# Mutating a minibinder against the molybdopterin synthase sulfur carrier subunit

Target, the bacterial molybdopterin synthase sulfur carrier subunit: MEIRVEFFGIPRQRAGQSAAAISLTAPATLATLLGELGQQFPGLEGECIERGALRPGYLASIDGDRFVSDPSEIIADGNSVLILSAEAGG

Starting binder: MSEEELIQQTAQIGVNLLDPGQKPPLTALRTIKNFIKSVDPNFPITEEFKQKLWEAMKEKARKMSEPLFQVVKSEEFKKLLEEVLSQ

Modelled complex:
Amino acid sequence: MEIRVEFFGIPRQRAGQSAAAISLTAPATLATLLGELGQQFPGLEGECIERGALRPGYLASIDGDRFVSDPSEIIADGNSVLILSAEAGG
Amino acid sequence: MSEEELIQQTAQIGVNLLDPGQKPPLTALRTIKNFIKSVDPNFPITEEFKQKLWEAMKEKARKMSEPLFQVVKSEEFKKLLEEVLSQ
Repeated sequence: MEIRVEFFGIPRQRAGQSAAAISLTAPATLATLLGELGQQFPGLEGECIERGALRPGYLASIDGDRFVSDPSEIIADGNSVLILSAEAGG
Repeated sequence: MSEEELIQQTAQIGVNLLDPGQKPPLTALRTIKNFIKSVDPNFPITEEFKQKLWEAMKEKARKMSEPLFQVVKSEEFKKLLEEVLSQ
């Protein structure tokens, strides 16, 4: 399965790009996606992501339709995941 | 959460979704609306609320960068924000 990820604010700066296509084995969870993001974009680790979880001050949204925080939340094929700053910064 | 806290949180998230000097994507504006609904699915998005939200976004954008402030203060942005929030 393939997930489009869009980065905003500090996550974009740390990833070095505005978006990425991430290949995952279904079924995929938020934790699996964030873990893969930390591996492919080391700049995210330590600031935005820590061991498959978002650090305080960052949010994830599925397709811009809902905000998710549960590490076991299922991410469907064709979803976009927005990774964004919730606080001032950047 | 109070209405003022919602306005301030939504405004900060909103400006964090925008790029300085670039046109805002529709997904960014829909994300703002959906954040409001995630806090309270039945929250009444009135004309007064939209105006207060826009003012708060301008304030936060001004503190972040001048190019971003120019995008947010534009009539084009205001109309698009109001349109998305009205859907």

All structures and binding changes here are computed predictions, not laboratory measurements.

## 1. Q12E and D19S

Would you expect Q12E with D19S to destabilise the binder–target complex?

Prediction: Yes, the complex is likely destabilised, and the starting binder remains the parent. Its Gln12, in helix 1, rests against target Glu87 and Ala88, while its loop residue Asp19 forms a salt bridge with target Arg12. The mutant cannot be placed reliably. Repulsion from Glu87 or loss of the bridge might contribute.

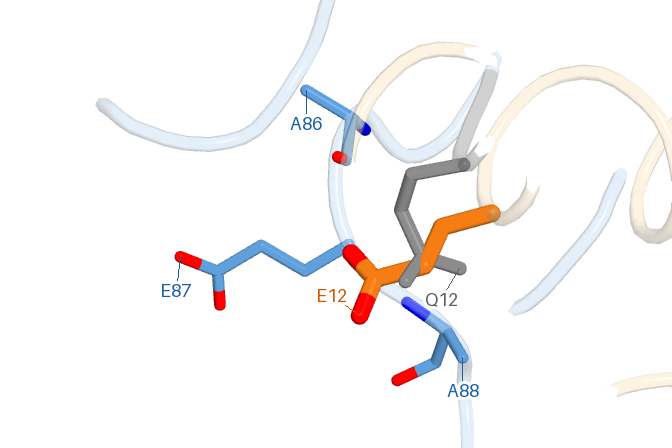
Q12E near target Ala86, Glu87 and Ala88, with the old side chain gray, the new one orange and target residues blue. These views use one predicted model apiece and draw its polar contacts as dashes; the discussion ignores those that don't recur across predictions.

## 2. I13A

What is I13A likely to do to binding?

Prediction: Likely diminish it, so Ile13 stays. This helix 1 residue packs against target Leu59 and Ala86. The mutant's placement is uncertain, but alanine is probably too small to cover that nonpolar patch.

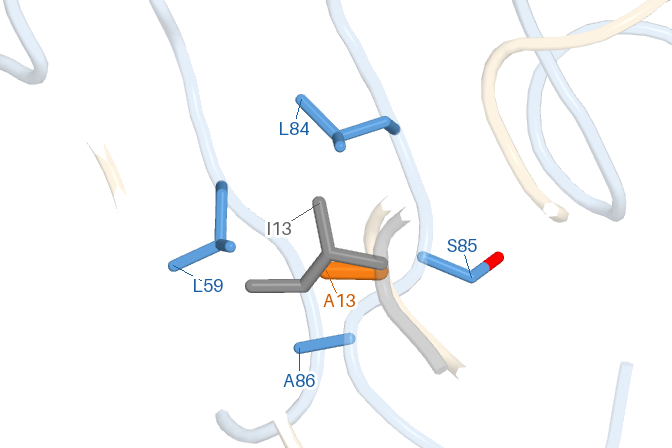
I13A with target Leu59, Leu84, Ser85 and Ala86.

## 3. S38R

Which binds the target more strongly, the S38R mutant or the parent?

Prediction: Neither; they look equivalent, and the parent stands. Ser38 in helix 2 only grazes target Phe67, whereas the longer arginine lies against it. Binder Arg30 also gains a hydrogen bond to the target's Asp63 backbone and a salt bridge to Asp65. These additions bring no evident benefit.

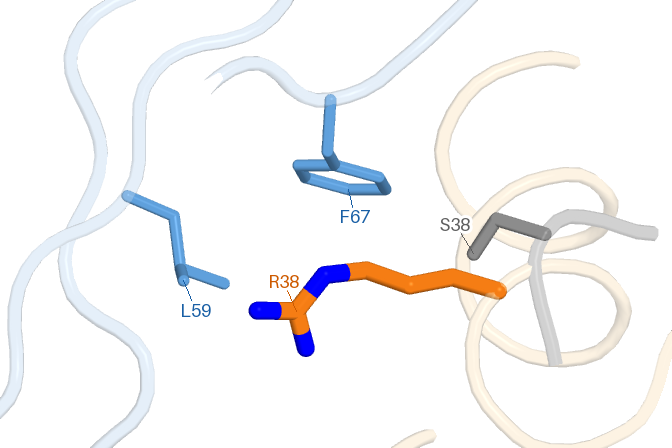
S38R with target Leu59 and Phe67.

## 4. N16H

True or false: N16H would outperform the parent in binding the target.

Prediction: False, it is expected to underperform and is dropped. Asn16 in helix 1 hydrogen-bonds to the backbone of target Ser85 and Glu87. Histidine yields no dependable binding arrangement, perhaps because its ring cannot reproduce the small amide's geometry.

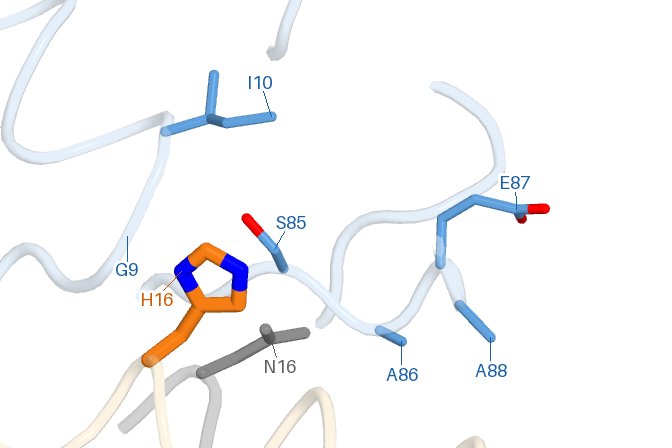
N16H with target Gly9, Ile10 and Ser85 through Ala88.

## 5. D19I

Would you expect D19I to destabilise the complex?

Prediction: No, stability likely stays the same, and the parent is kept. Isoleucine trades the loop's salt bridge for packing against the same target residue, Arg12, and binder Arg30 again engages target Asp63 and Asp65. The bridge seems replaceable.

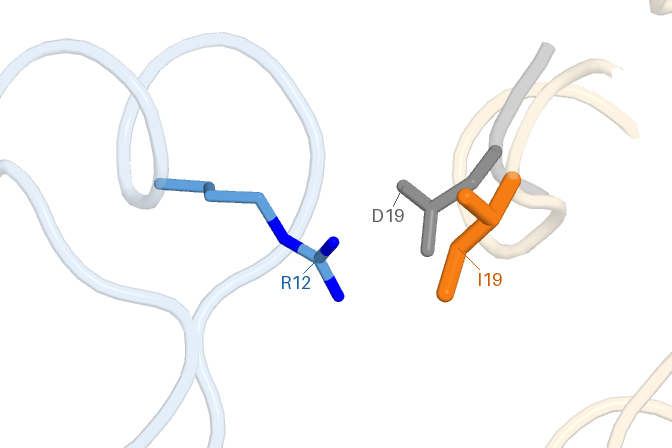
D19I beside target Arg12.

## 6. Q12M

What is Q12M likely to do to binding?

Prediction: Likely nothing, so Gln12 stays. Methionine keeps glutamine's contacts with target Glu87 and Ala88 and adds Ala86. A flexible, uncharged chain seems sufficient here, even without the amide.

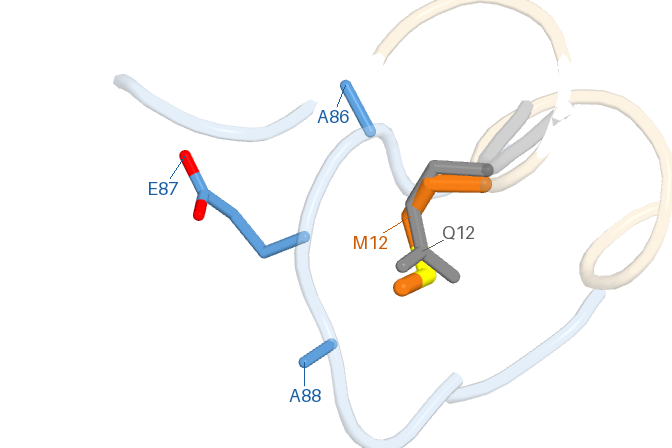
Q12M with target Ala86, Glu87 and Ala88.

## 7. Q12R and K73E

Rank the Q12R/K73E mutant against the parent: which binds more strongly?

Prediction: The parent appears stronger and is retained. Arginine might seem a natural partner for target Glu87, which Gln12 touches, yet the mutant has no trustworthy placement. Binder Lys73, in helix 4, has no consistent target contact to lose. The contacts leave this result unexplained, and either mutation could be responsible.

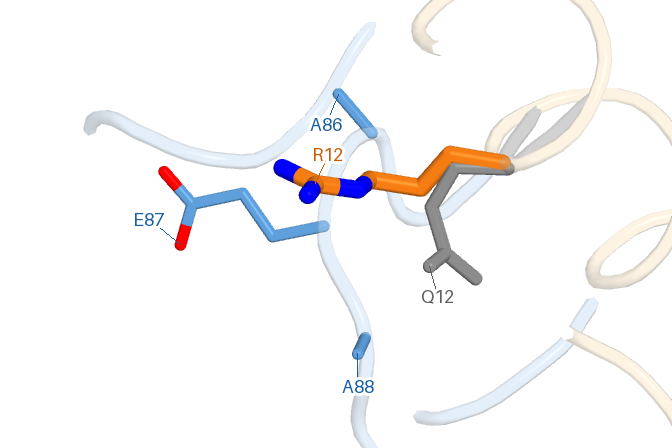
Q12R near target Ala86, Glu87 and Ala88, with the mutant overlaid on the parent's pose.

## 8. L17G, D19R and R30D

True or false: combining L17G, D19R and R30D would improve on the parent's binding.

Prediction: False, it is expected to fall far short and is discarded. Its docking is uncertain, but each mutation has a plausible cost. Glycine removes the helix 1 leucine that packs against target Phe8 and Leu84. Arg19 puts positive charge near target Arg12. Asp30 replaces a helix 2 arginine that brushes target Gly64, bringing negative charge near an acidic loop.

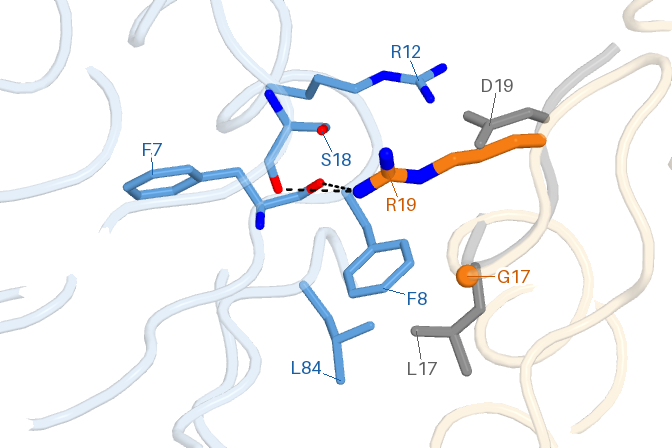
D19R and L17G with target residues including Phe8, Arg12 and Leu84.

## 9. E5L and T31I

Would you expect E5L with T31I to destabilise the complex?

Prediction: No, it is likely stabilised greatly, and this mutant becomes the parent. Position 5 in helix 1 makes no lasting target contact as either residue. Ile31 in helix 2 packs against target Gly64 and Phe67 as threonine does, but replacing a hydroxyl with hydrocarbon may suit the aromatic surface better. Elsewhere, binder Gln12 reaches target Ala86, Gln22 meets Phe8, and Lys23 forms a salt bridge with Glu6. Neither mutation is tested alone, so credit stays with the pair.

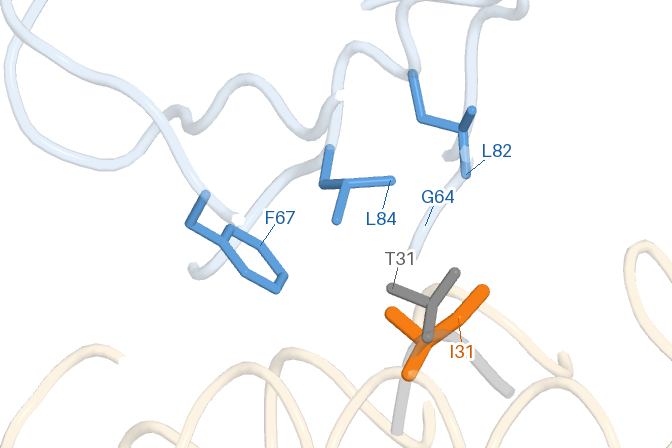
T31I with target Gly64, Phe67, Leu82 and Leu84.

## 10. L17E

What is L17E likely to do to binding?

Prediction: Likely diminish it sharply, so it is rejected. Binder Leu17 sits against target Phe8 and Leu84, and glutamate leaves no convincing docked structure. Burying a charge against these hydrophobic residues is probably costly.

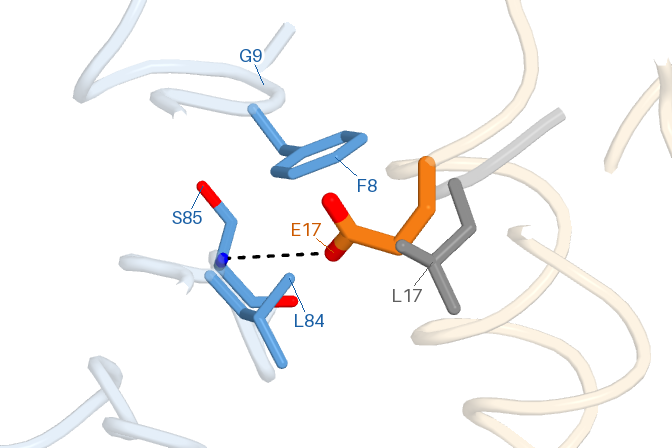
L17E with target Phe8, Gly9, Leu84 and Ser85.

## 11. L17P, K23M and N34F

Which binds more strongly, the L17P/K23M/N34F mutant or the parent?

Prediction: The mutant appears stronger and becomes the parent. Pro17 keeps target Phe8 but loses Leu84. Met23, in the loop, also keeps Phe8 while giving up the Glu6 salt bridge. Phe34 in helix 2 still packs against target Asp65 but forfeits the hydrogen bond to Gly64's backbone, and binder Phe35 loses contact with target Leu59. Meanwhile, binder Asn16 gains hydrogen bonds to target Ser85 and the Gly90 backbone, which may outweigh these losses.

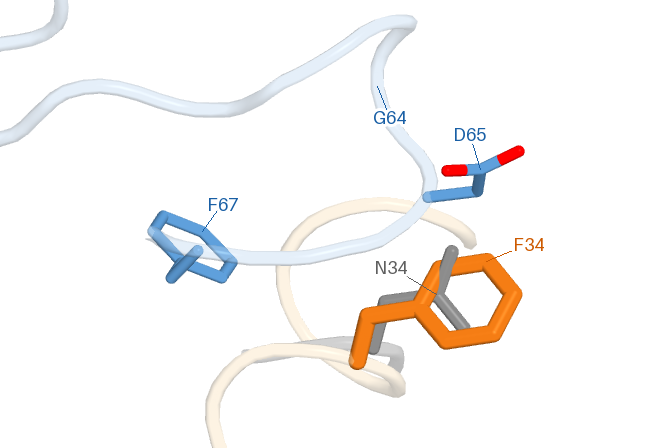
N34F with target Gly64, Asp65 and Phe67.

## 12. Q12M, M23L and M64P

True or false: the Q12M/M23L/M64P mutant would outperform the parent in binding.

Prediction: False, it is expected to do far worse and is dropped. The binder shifts: Met12 touches target Ala86 and Glu87 but misses Ala88, Leu23 retains Phe8, and Pro64 loses methionine's glancing contact with Gly90. Binder Asn16 loses hydrogen bonds to target Ser85, Glu87 and Gly90. Proline may distort helix 3, though its effect is not isolated.

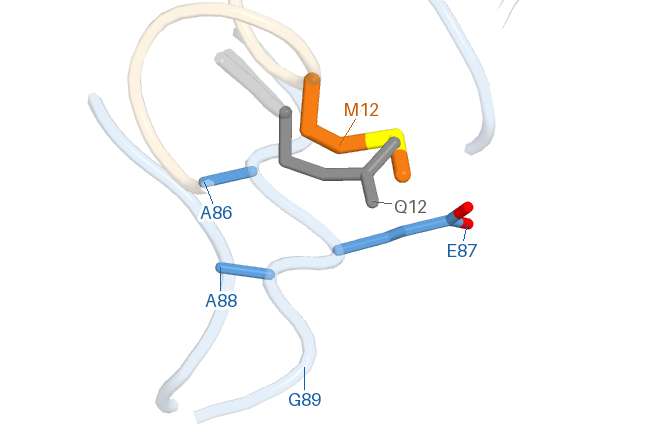
Q12M with target Ala86, Glu87, Ala88 and Gly89.

## 13. I13Q and Q22K

Would you expect I13Q with Q22K to destabilise the complex?

Prediction: Yes, likely severely, so the parent stands. Binder Ile13 covers target Leu59 and Ala86, while Gln22 in the loop packs against Phe8 and Arg12 and hydrogen-bonds to Gly9's backbone. The mutant's position is unresolved. A polar group on the hydrophobic patch and a lysine near Arg12 could each hurt.

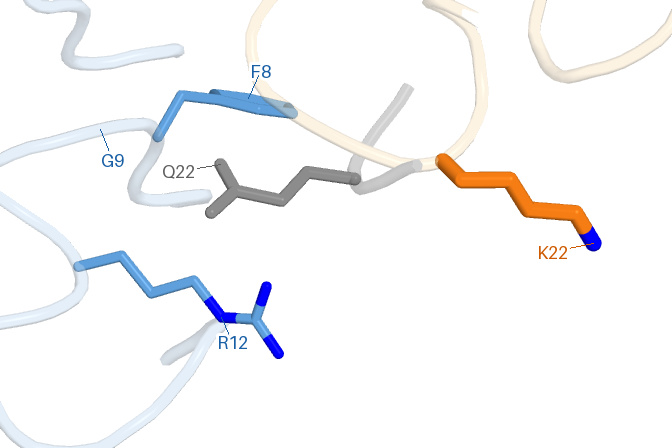
Q22K with target Phe8, Gly9 and Arg12.

## 14. N16A and M23K

What are N16A and M23K together likely to do to binding?

Prediction: Likely diminish it greatly, and neither is kept. No reliable complex emerges. Alanine cannot make Asn16's side-chain hydrogen bonds to the target's tail, and lysine replaces the methionine against target Phe8. Earlier parents tolerate Lys23, making N16A the likelier cause.

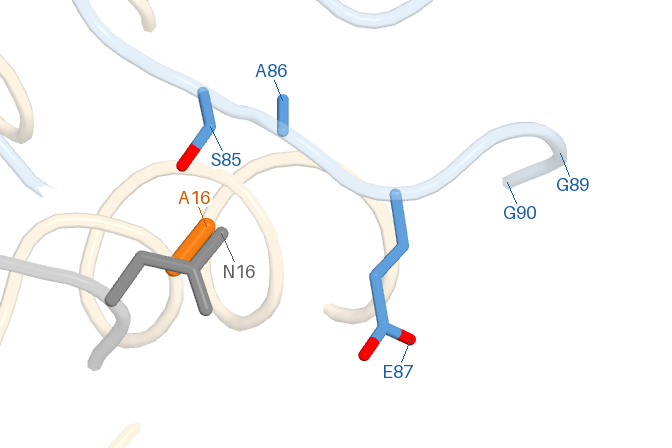
N16A with target Ser85, Ala86, Glu87, Gly89 and Gly90.

## 15. P17L

Rank P17L against the parent: which binds more strongly?

Prediction: The parent appears stronger, so Pro17 stays. Leucine keeps target Phe8 and regains Leu84, while binder Gln9, Asn16 and Pro20 pick up target Ala86, Gly9 and Arg12, respectively. However, Asn16 loses hydrogen bonds to Ser85, Glu87 and Gly90. This reversal suggests that compact, nonpolar proline helps position its neighbour, which matters more than extra packing.

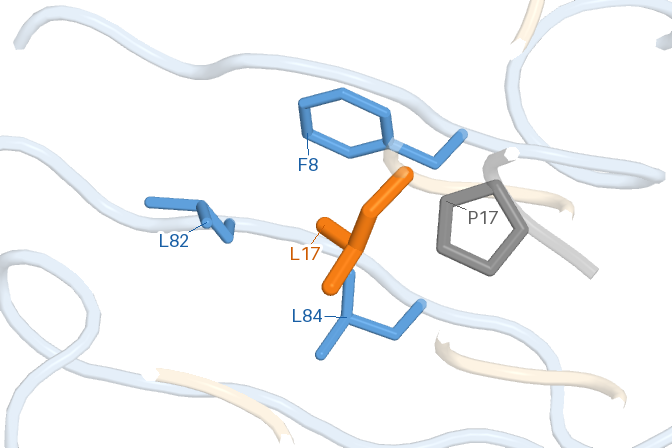
P17L with target Phe8, Leu82 and Leu84.

## 16. P20R

True or false: P20R would outperform the parent in binding.

Prediction: True, it is expected to outperform it and is adopted. Pro20 in the loop has no persistent target contact, and arginine only skims target Gln13. Farther away, binder Phe35 regains target Leu59 and binder Met64 packs against Gly89. The benefit may be indirect, with a freer loop letting the helices settle.

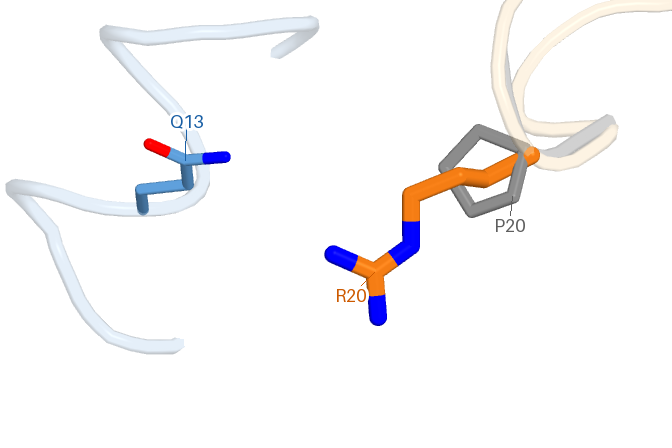
P20R beside target Gln13.

## What the predictions favor

The best design carries E5L, L17P, P20R, K23M, T31I and N34F and is predicted to bind far better than the start.

Final binder: MSEELLIQQTAQIGVNPLDRGQMPPLTALRIIKFFIKSVDPNFPITEEFKQKLWEAMKEKARKMSEPLFQVVKSEEFKKLLEEVLSQ

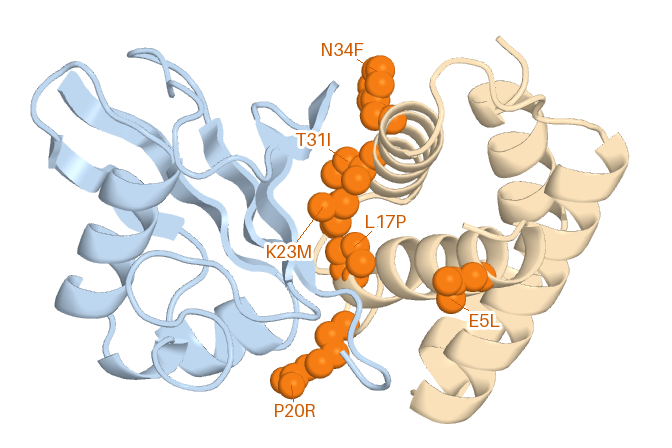
The final complex, with the target pale blue, the binder pale orange and side chains differing from the start as orange spheres.

Along the target's tail, Ser85 to Gly90, the predictions favor a small hydrogen-bonding amide at binder position 16 and an uncharged chain at 12, with Met64 against Gly89.

The target's hydrophobic surface suits nonpolar partners: binder Ile13 and Phe35 on Leu59, Ile31 and Phe35 on Phe67, and Pro17 and Met23 on Phe8. Binder Gln22 bonds to the target's Gly9 backbone, and Phe34 covers Asp65. Arginine is favored over proline at 20, while Leu5, Met23, Ile31 and Phe34 are supported only in combinations.

The predictions argue against shrinking Ile13, replacing Asn16 or putting acid at 17. Charge at 12, lysine at 22 and proline at 64 are suspect, though tested only alongside other mutations. Extra contacts alone do not ensure better predicted binding, especially when they cost Asn16 its hydrogen bonds.